Biochemist: The target is a plasmid stabilization system protein, with this sequence: MKYKAIVRHEAENDLKEAFSWYEDKRKGLGYDFLLQIDAGIRFIERNPKIHPEEYKRTRKHLIKRFPYKIIYLVEQEKIIVLAVIHSRRSSKIIKKRIEIS

The starting binder is a nanobody: QWQLVESGGGLVQAGGSLRLSCTASGFTVSSYPMGWYRQTAGNEREWVAWIDTGGSTIYADSVKGRFTISRDNAKNTVYLQMNSLKPEDTAVYYCAALNFSGSDPGWRMYWGQGTPVTVSS

A model of the two together, with the target as the first chain:
Amino acid sequence: MKYKAIVRHEAENDLKEAFSWYEDKRKGLGYDFLLQIDAGIRFIERNPKIHPEEYKRTRKHLIKRFPYKIIYLVEQEKIIVLAVIHSRRSSKIIKKRIEIS
Amino acid sequence: QWQLVESGGGLVQAGGSLRLSCTASGFTVSSYPMGWYRQTAGNEREWVAWIDTGGSTIYADSVKGRFTISRDNAKNTVYLQMNSLKPEDTAVYYCAALNFSGSDPGWRMYWGQGTPVTVSS
């Protein structure tokens, strides 16, 4: 079964905020961050159920080199990316994102 | 229906030059950030150069002063001019475009198939 990732609007905003933060720290660092995010999403598409279900059936994937995790759901043939947040933040912060459909 | 097609790779002597091309279809190259990455066997892709929608360019330290990214809107094409090539520049070079659009499927990096570059000593 082939899965396709859908990045929710809130997760897009997370990516833009993190990109801007890293670019403010050092030019080019944001582009390295985006590479790791893309690689992480492709890994999740190939391995959607490799990570255990946690809060509200979400799963998390830690990306390489950066202290960020991708929070996602697996539905049918889709990966729903709900958030991209710092790895030390609780997944509970996405509670509103799950309840607003 | 976004597609990126790289060309211009090949074998070149150290100190030589190559110009890589990336022709886009399905979108206008000036409307999205675009760049070049490269990958050697057994390693992860690494960023090389990037051009934003406003035309501002930035480069990885390893290529600064030797590589120039540019675009030609009439040909819907992005270029990487590579001068003073070194054996360490040997890699498969990939063009990338970043779509922040909220349409289906939303955020995504689009990649070409890659064009190999070999720099011999």

Where do they meet?

Structural biologist: The structures here are modeled, so every effect on binding is a prediction rather than a measurement. Numbering runs sequentially along each chain, with no antibody scheme.

The site is mostly helical. The binder's framework and CDR2 cover target Tyr31 and Leu35. In CDR3, binder Trp107 rests on a hydrophobic patch of target Val7, Leu15, Leu34 and Ile37. Each mutation goes into the template, meaning the best design so far.

Biochemist: What does changing binder arginine 108 to histidine do?

Structural biologist: Predicted binding is about the same. This CDR3 arginine forms a salt bridge with target Glu45 but lies near the positive target Arg42. Histidine gives up the bridge and probably eases the repulsion, so the effects may cancel.

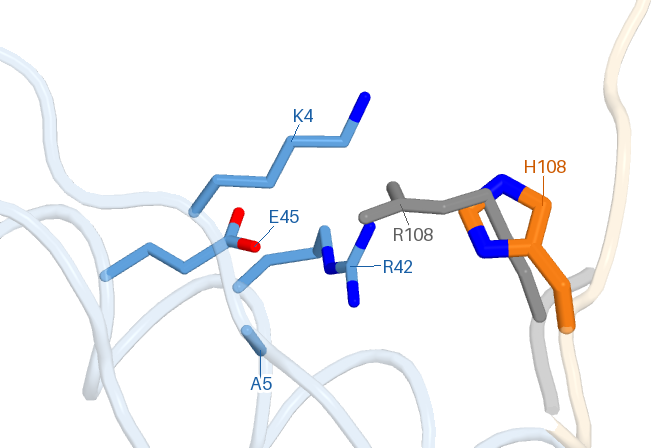
Binder arginine 108 (gray) to histidine (orange), with target Lys4, Ala5, Arg42 and Glu45 in blue. Dashes in these pictures mark polar contacts in a single prediction; some don't hold up in repeat predictions, and the text doesn't count them.

Biochemist: And leucine 98 to methionine, also in CDR3?

Structural biologist: It comes out level in the prediction. Methionine packs against target Leu34, which leucine only grazes. Binder Phe100 also gains contact with that residue while binder Met109 loses it, suggesting that packing is merely redistributed.

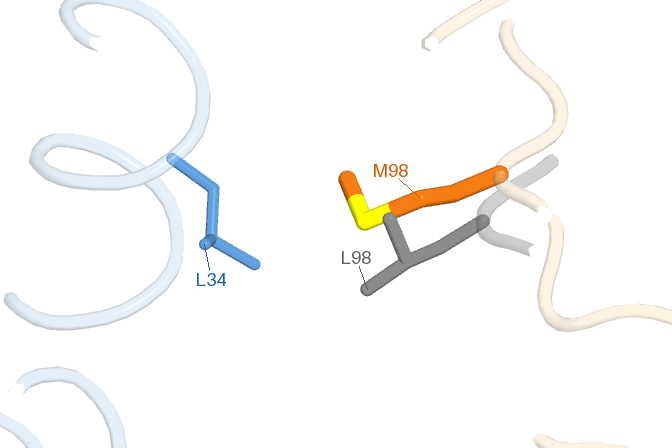
Binder leucine 98 to methionine, with target Leu34.

Biochemist: What about methionine 109 to phenylalanine?

Structural biologist: The predicted effect is neutral. This CDR3 position keeps its packing against target Leu34 and Asp38, reaches target Leu35, and adds a backbone hydrogen bond to Asp38. However, binder Trp111 loses its own bond to that aspartate, perhaps offsetting the gain.

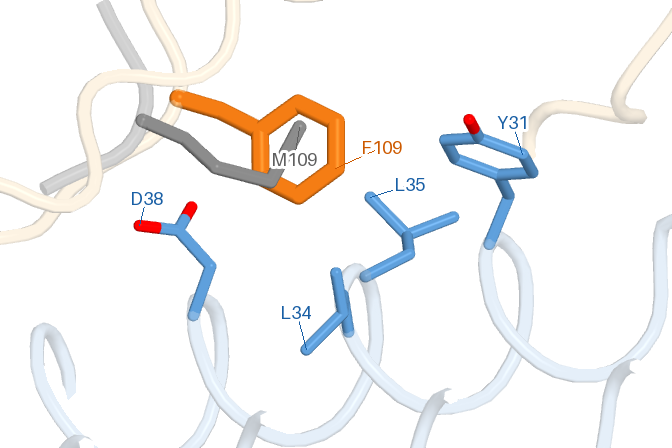
Binder methionine 109 to phenylalanine, with target Tyr31, Leu34, Leu35 and Asp38.

Biochemist: And methionine 109 to leucine?

Structural biologist: The prediction is again a tie. Leucine stays against target Asp38 and gains the backbone hydrogen bond to it, but gives up methionine's packing with target Leu34.

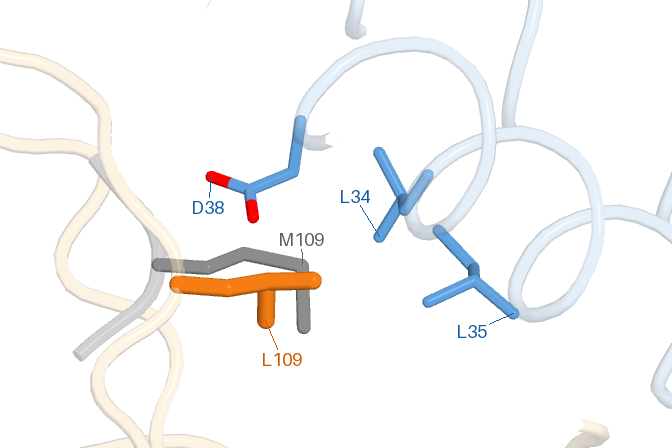
Binder methionine 109 to leucine, with target Leu34, Leu35 and Asp38.

Biochemist: How does arginine 108 to tryptophan fare?

Structural biologist: Predicted binding hardly moves. The charged contacts disappear, and the new ring lies against target Val7, Leu15, Leu34, Ile37 and Asp38. Binder Phe100 gains packing too, but binder Trp107 loses target Leu15. The neighboring tryptophans may be competing for the same patch.

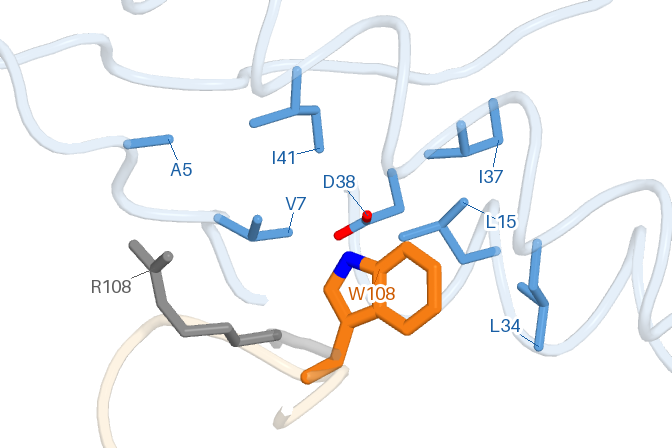
Binder arginine 108 to tryptophan, with target residues including Val7, Leu15, Leu34, Ile37 and Asp38.

Biochemist: What happens with glycine 102 to serine in CDR3?

Structural biologist: The design ties with the template in the prediction. Both residues only brush target Glu12, so the added hydroxyl finds no clear partner.

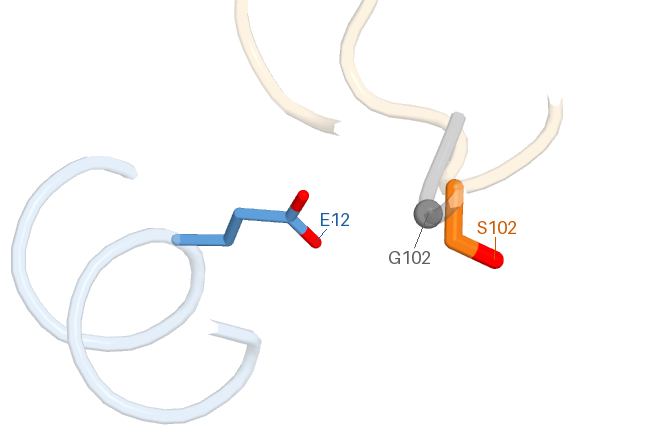
Binder glycine 102 to serine, with target Glu12.

Biochemist: And aspartate 104 to leucine, further along that loop?

Structural biologist: Predicted binding stays about level. Leucine packs against target Ile6, which aspartate scarcely reaches. That is a reasonable hydrophobic pairing, but it brings no evident benefit.

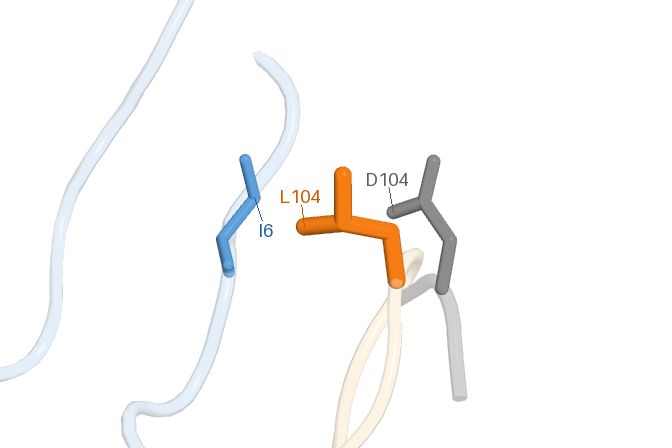
Binder aspartate 104 to leucine, with target Ile6.

Biochemist: What about its neighbor, proline 105 to isoleucine?

Structural biologist: The predicted effect is neutral. Proline skims target Ala5 and Val7, and isoleucine skims only Val7, so neither packs firmly.

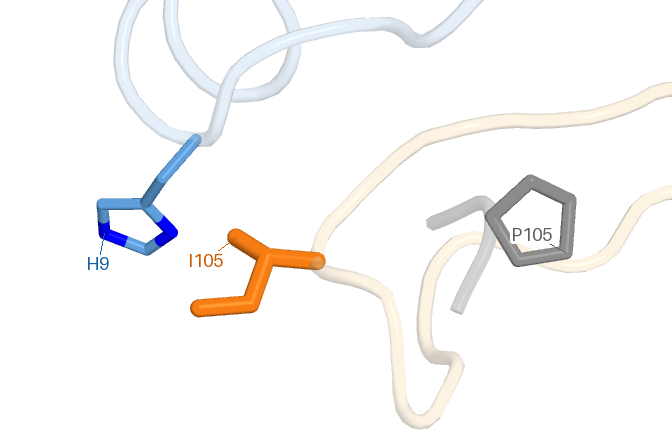
Binder proline 105 to isoleucine, with target His9 and the old binder laid onto the new pose.

Biochemist: What does tryptophan 107 to lysine do?

Structural biologist: Predicted binding is weaker. Tryptophan covers the hydrophobic patch, touches target Glu12 and bonds to it through the binder backbone. With lysine, the binder cannot be placed reliably, so its contacts are uncertain. A charged side chain plausibly suits this nonpolar surface poorly.

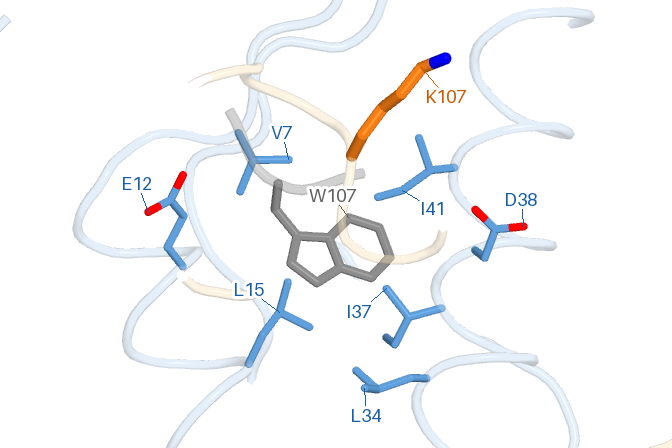
Binder tryptophan 107 to lysine, with target residues including Val7, Glu12, Leu15, Leu34 and Ile37.

Biochemist: And serine 101 to threonine in CDR3?

Structural biologist: It comes out even in the prediction. Either residue makes only glancing contact with target Glu12, although binder Gly102 gains a backbone hydrogen bond to that glutamate. The starting nanobody remains the template.

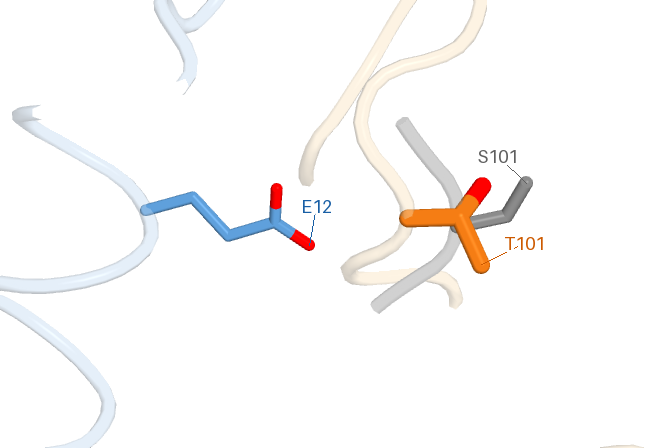
Binder serine 101 to threonine, with target Glu12.

Biochemist: What about isoleucine 58 to asparagine, in CDR2?

Structural biologist: This design comes out ahead in the prediction and becomes the template. Isoleucine packs against target Lys27 and Tyr31, whereas asparagine only grazes them. Elsewhere, binder Met109 gains a backbone hydrogen bond to target Asp38. That bond also appears in designs that tie, so the contacts do not readily explain the gain.

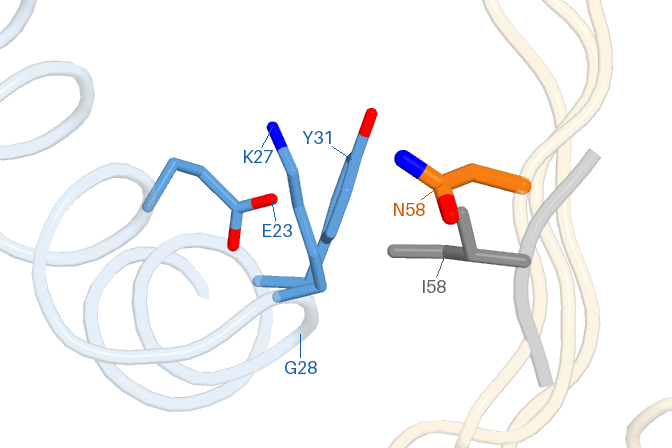
Binder isoleucine 58 to asparagine, with target Glu23, Lys27, Gly28 and Tyr31.

Biochemist: How does phenylalanine 100 to methionine fare?

Structural biologist: Predicted binding is stronger, so the template now carries Asn58 and Met100. In the preceding template, this CDR3 phenylalanine only brushes target Glu12. Methionine packs against target Lys16, perhaps because a flexible chain fits along lysine's hydrocarbon stem more easily than a ring. Binder Asn58 also settles against target Tyr31, while binder Arg45 loses its packing with target Leu35.

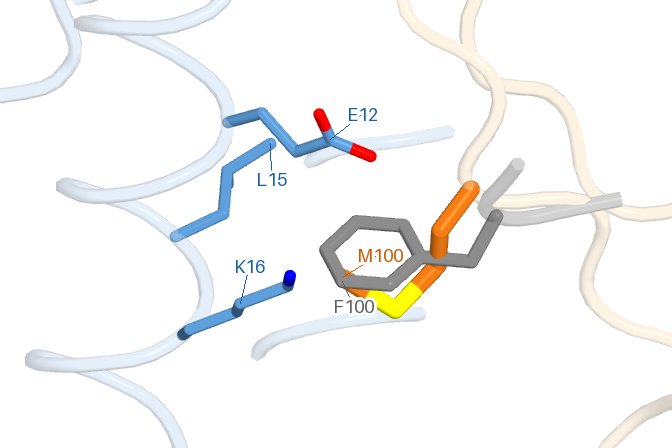
Binder phenylalanine 100 to methionine, with target Glu12, Leu15 and Lys16.

Biochemist: And proline 105 to valine?

Structural biologist: The predicted effect is negative, and proline stays. Both residues scarcely reach target Ala5. Binder Trp50 gains a hydrogen bond to target Tyr31, but binder Asn58 loses its packing there, and binder Asp104 loses a salt bridge to target Lys4. Proline may help shape the loop in this template, though isoleucine's earlier tie argues against a strict requirement.

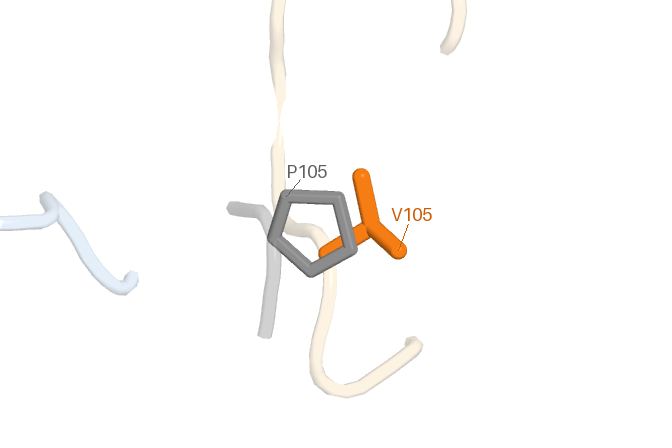
Binder proline 105 to valine, with no target residue close enough to be drawn.

Biochemist: What does methionine 100 to tyrosine do?

Structural biologist: It comes out behind in the prediction, so methionine stays. Tyrosine loses the packing with target Lys16 and only grazes target Glu12, much like phenylalanine. Binder Trp107 also loses target Ile37 and Asp38, and binder Asn58 loses target Tyr31. A new hydrogen bond from binder Glu44 to target Gln36 apparently cannot compensate.

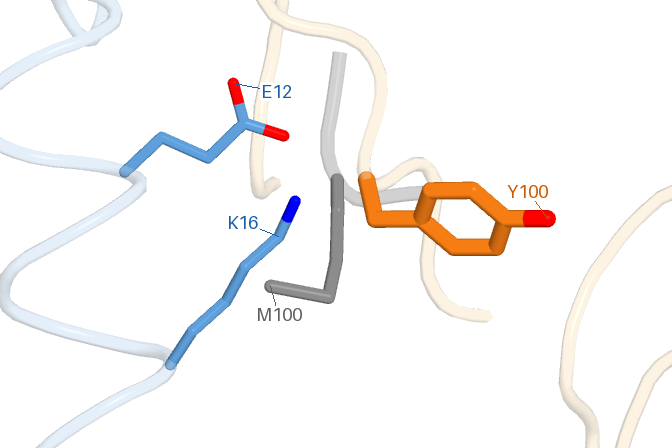
Binder methionine 100 to tyrosine, with target Glu12 and Lys16.

Biochemist: What about glycine 102 to asparagine?

Structural biologist: Predicted binding is essentially unchanged, and the template stands. Where glycine makes only faint contact, asparagine packs against target Ile6 and Val7 and hydrogen bonds to the latter's backbone. Binder Glu44 also bonds to target Gln36. These gains may be offset as binder Asp104 loses its bridge to target Lys4 and binder Asn58 its packing with target Tyr31.

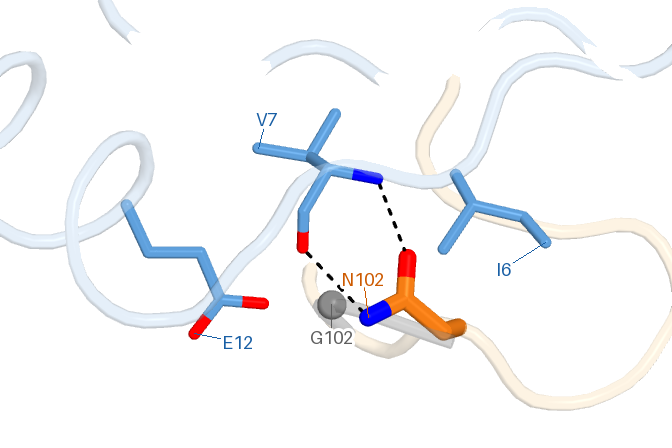
Binder glycine 102 to asparagine, with target Ile6, Val7 and Glu12.

Biochemist: And tryptophan 107 to phenylalanine?

Structural biologist: Predicted binding is far stronger, and this becomes the template. Both rings contact target Val7, Leu15, Leu34, Ile37, Asp38 and Ile41, so their partners alone do not explain the difference. The smaller ring may let the whole binder seat better: binder Trp47 gains a backbone hydrogen bond to target Asp32, binder Trp50 bonds to target Tyr31, and binder Leu98 packs against target Leu34. Binder Asn58 loses its packing with target Tyr31.

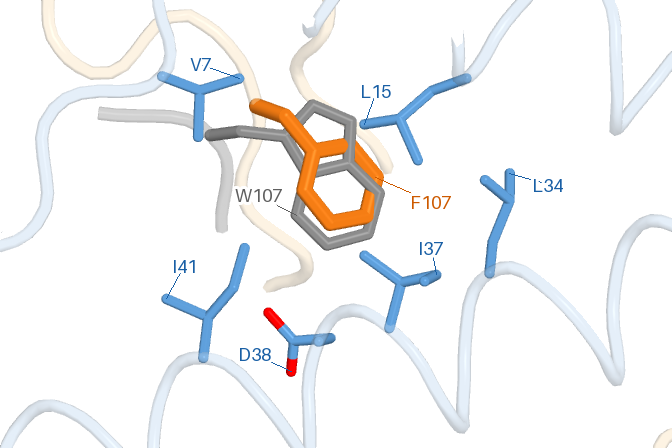
Binder tryptophan 107 to phenylalanine, with target Val7, Leu15, Leu34, Ile37, Asp38 and Ile41.

Biochemist: Which design is best overall?

Structural biologist: The one carrying Asn58, Met100 and Phe107. It comes out far ahead of the start in the prediction, with a confidently modeled interface.

Its sequence is: QWQLVESGGGLVQAGGSLRLSCTASGFTVSSYPMGWYRQTAGNEREWVAWIDTGGSTNYADSVKGRFTISRDNAKNTVYLQMNSLKPEDTAVYYCAALNMSGSDPGFRMYWGQGTPVTVSS

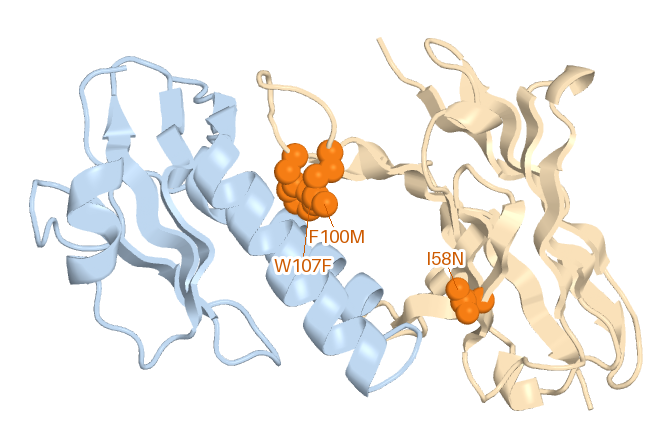
The whole final complex, with the target pale blue, the binder pale orange and the side chains that differ from the start as orange spheres.

Biochemist: So what does this target want from a binder?

Structural biologist: The predictions favor a compact aromatic ring at binder position 107, on the target's hydrophobic patch. They also favor flexible methionine at binder position 100, against target Lys16, and asparagine over isoleucine at binder position 58, for unclear reasons.

The rest of the modeled interface draws heavily on unmutated aromatics: binder Tyr37, Trp47, Trp50 and Trp111 gather around target Tyr31, Leu35 and Asp38. Binder Leu98 and Met109 cover target Leu34, and both positions tolerate the other hydrophobic residues tried.

In the binder, the predictions argue against lysine at 107, tyrosine at 100 and valine at 105. Extra contacts at 102, 104 or 108 bring no clear predicted gain, so the fit of the central side chains appears to matter more than simply touching more of the target.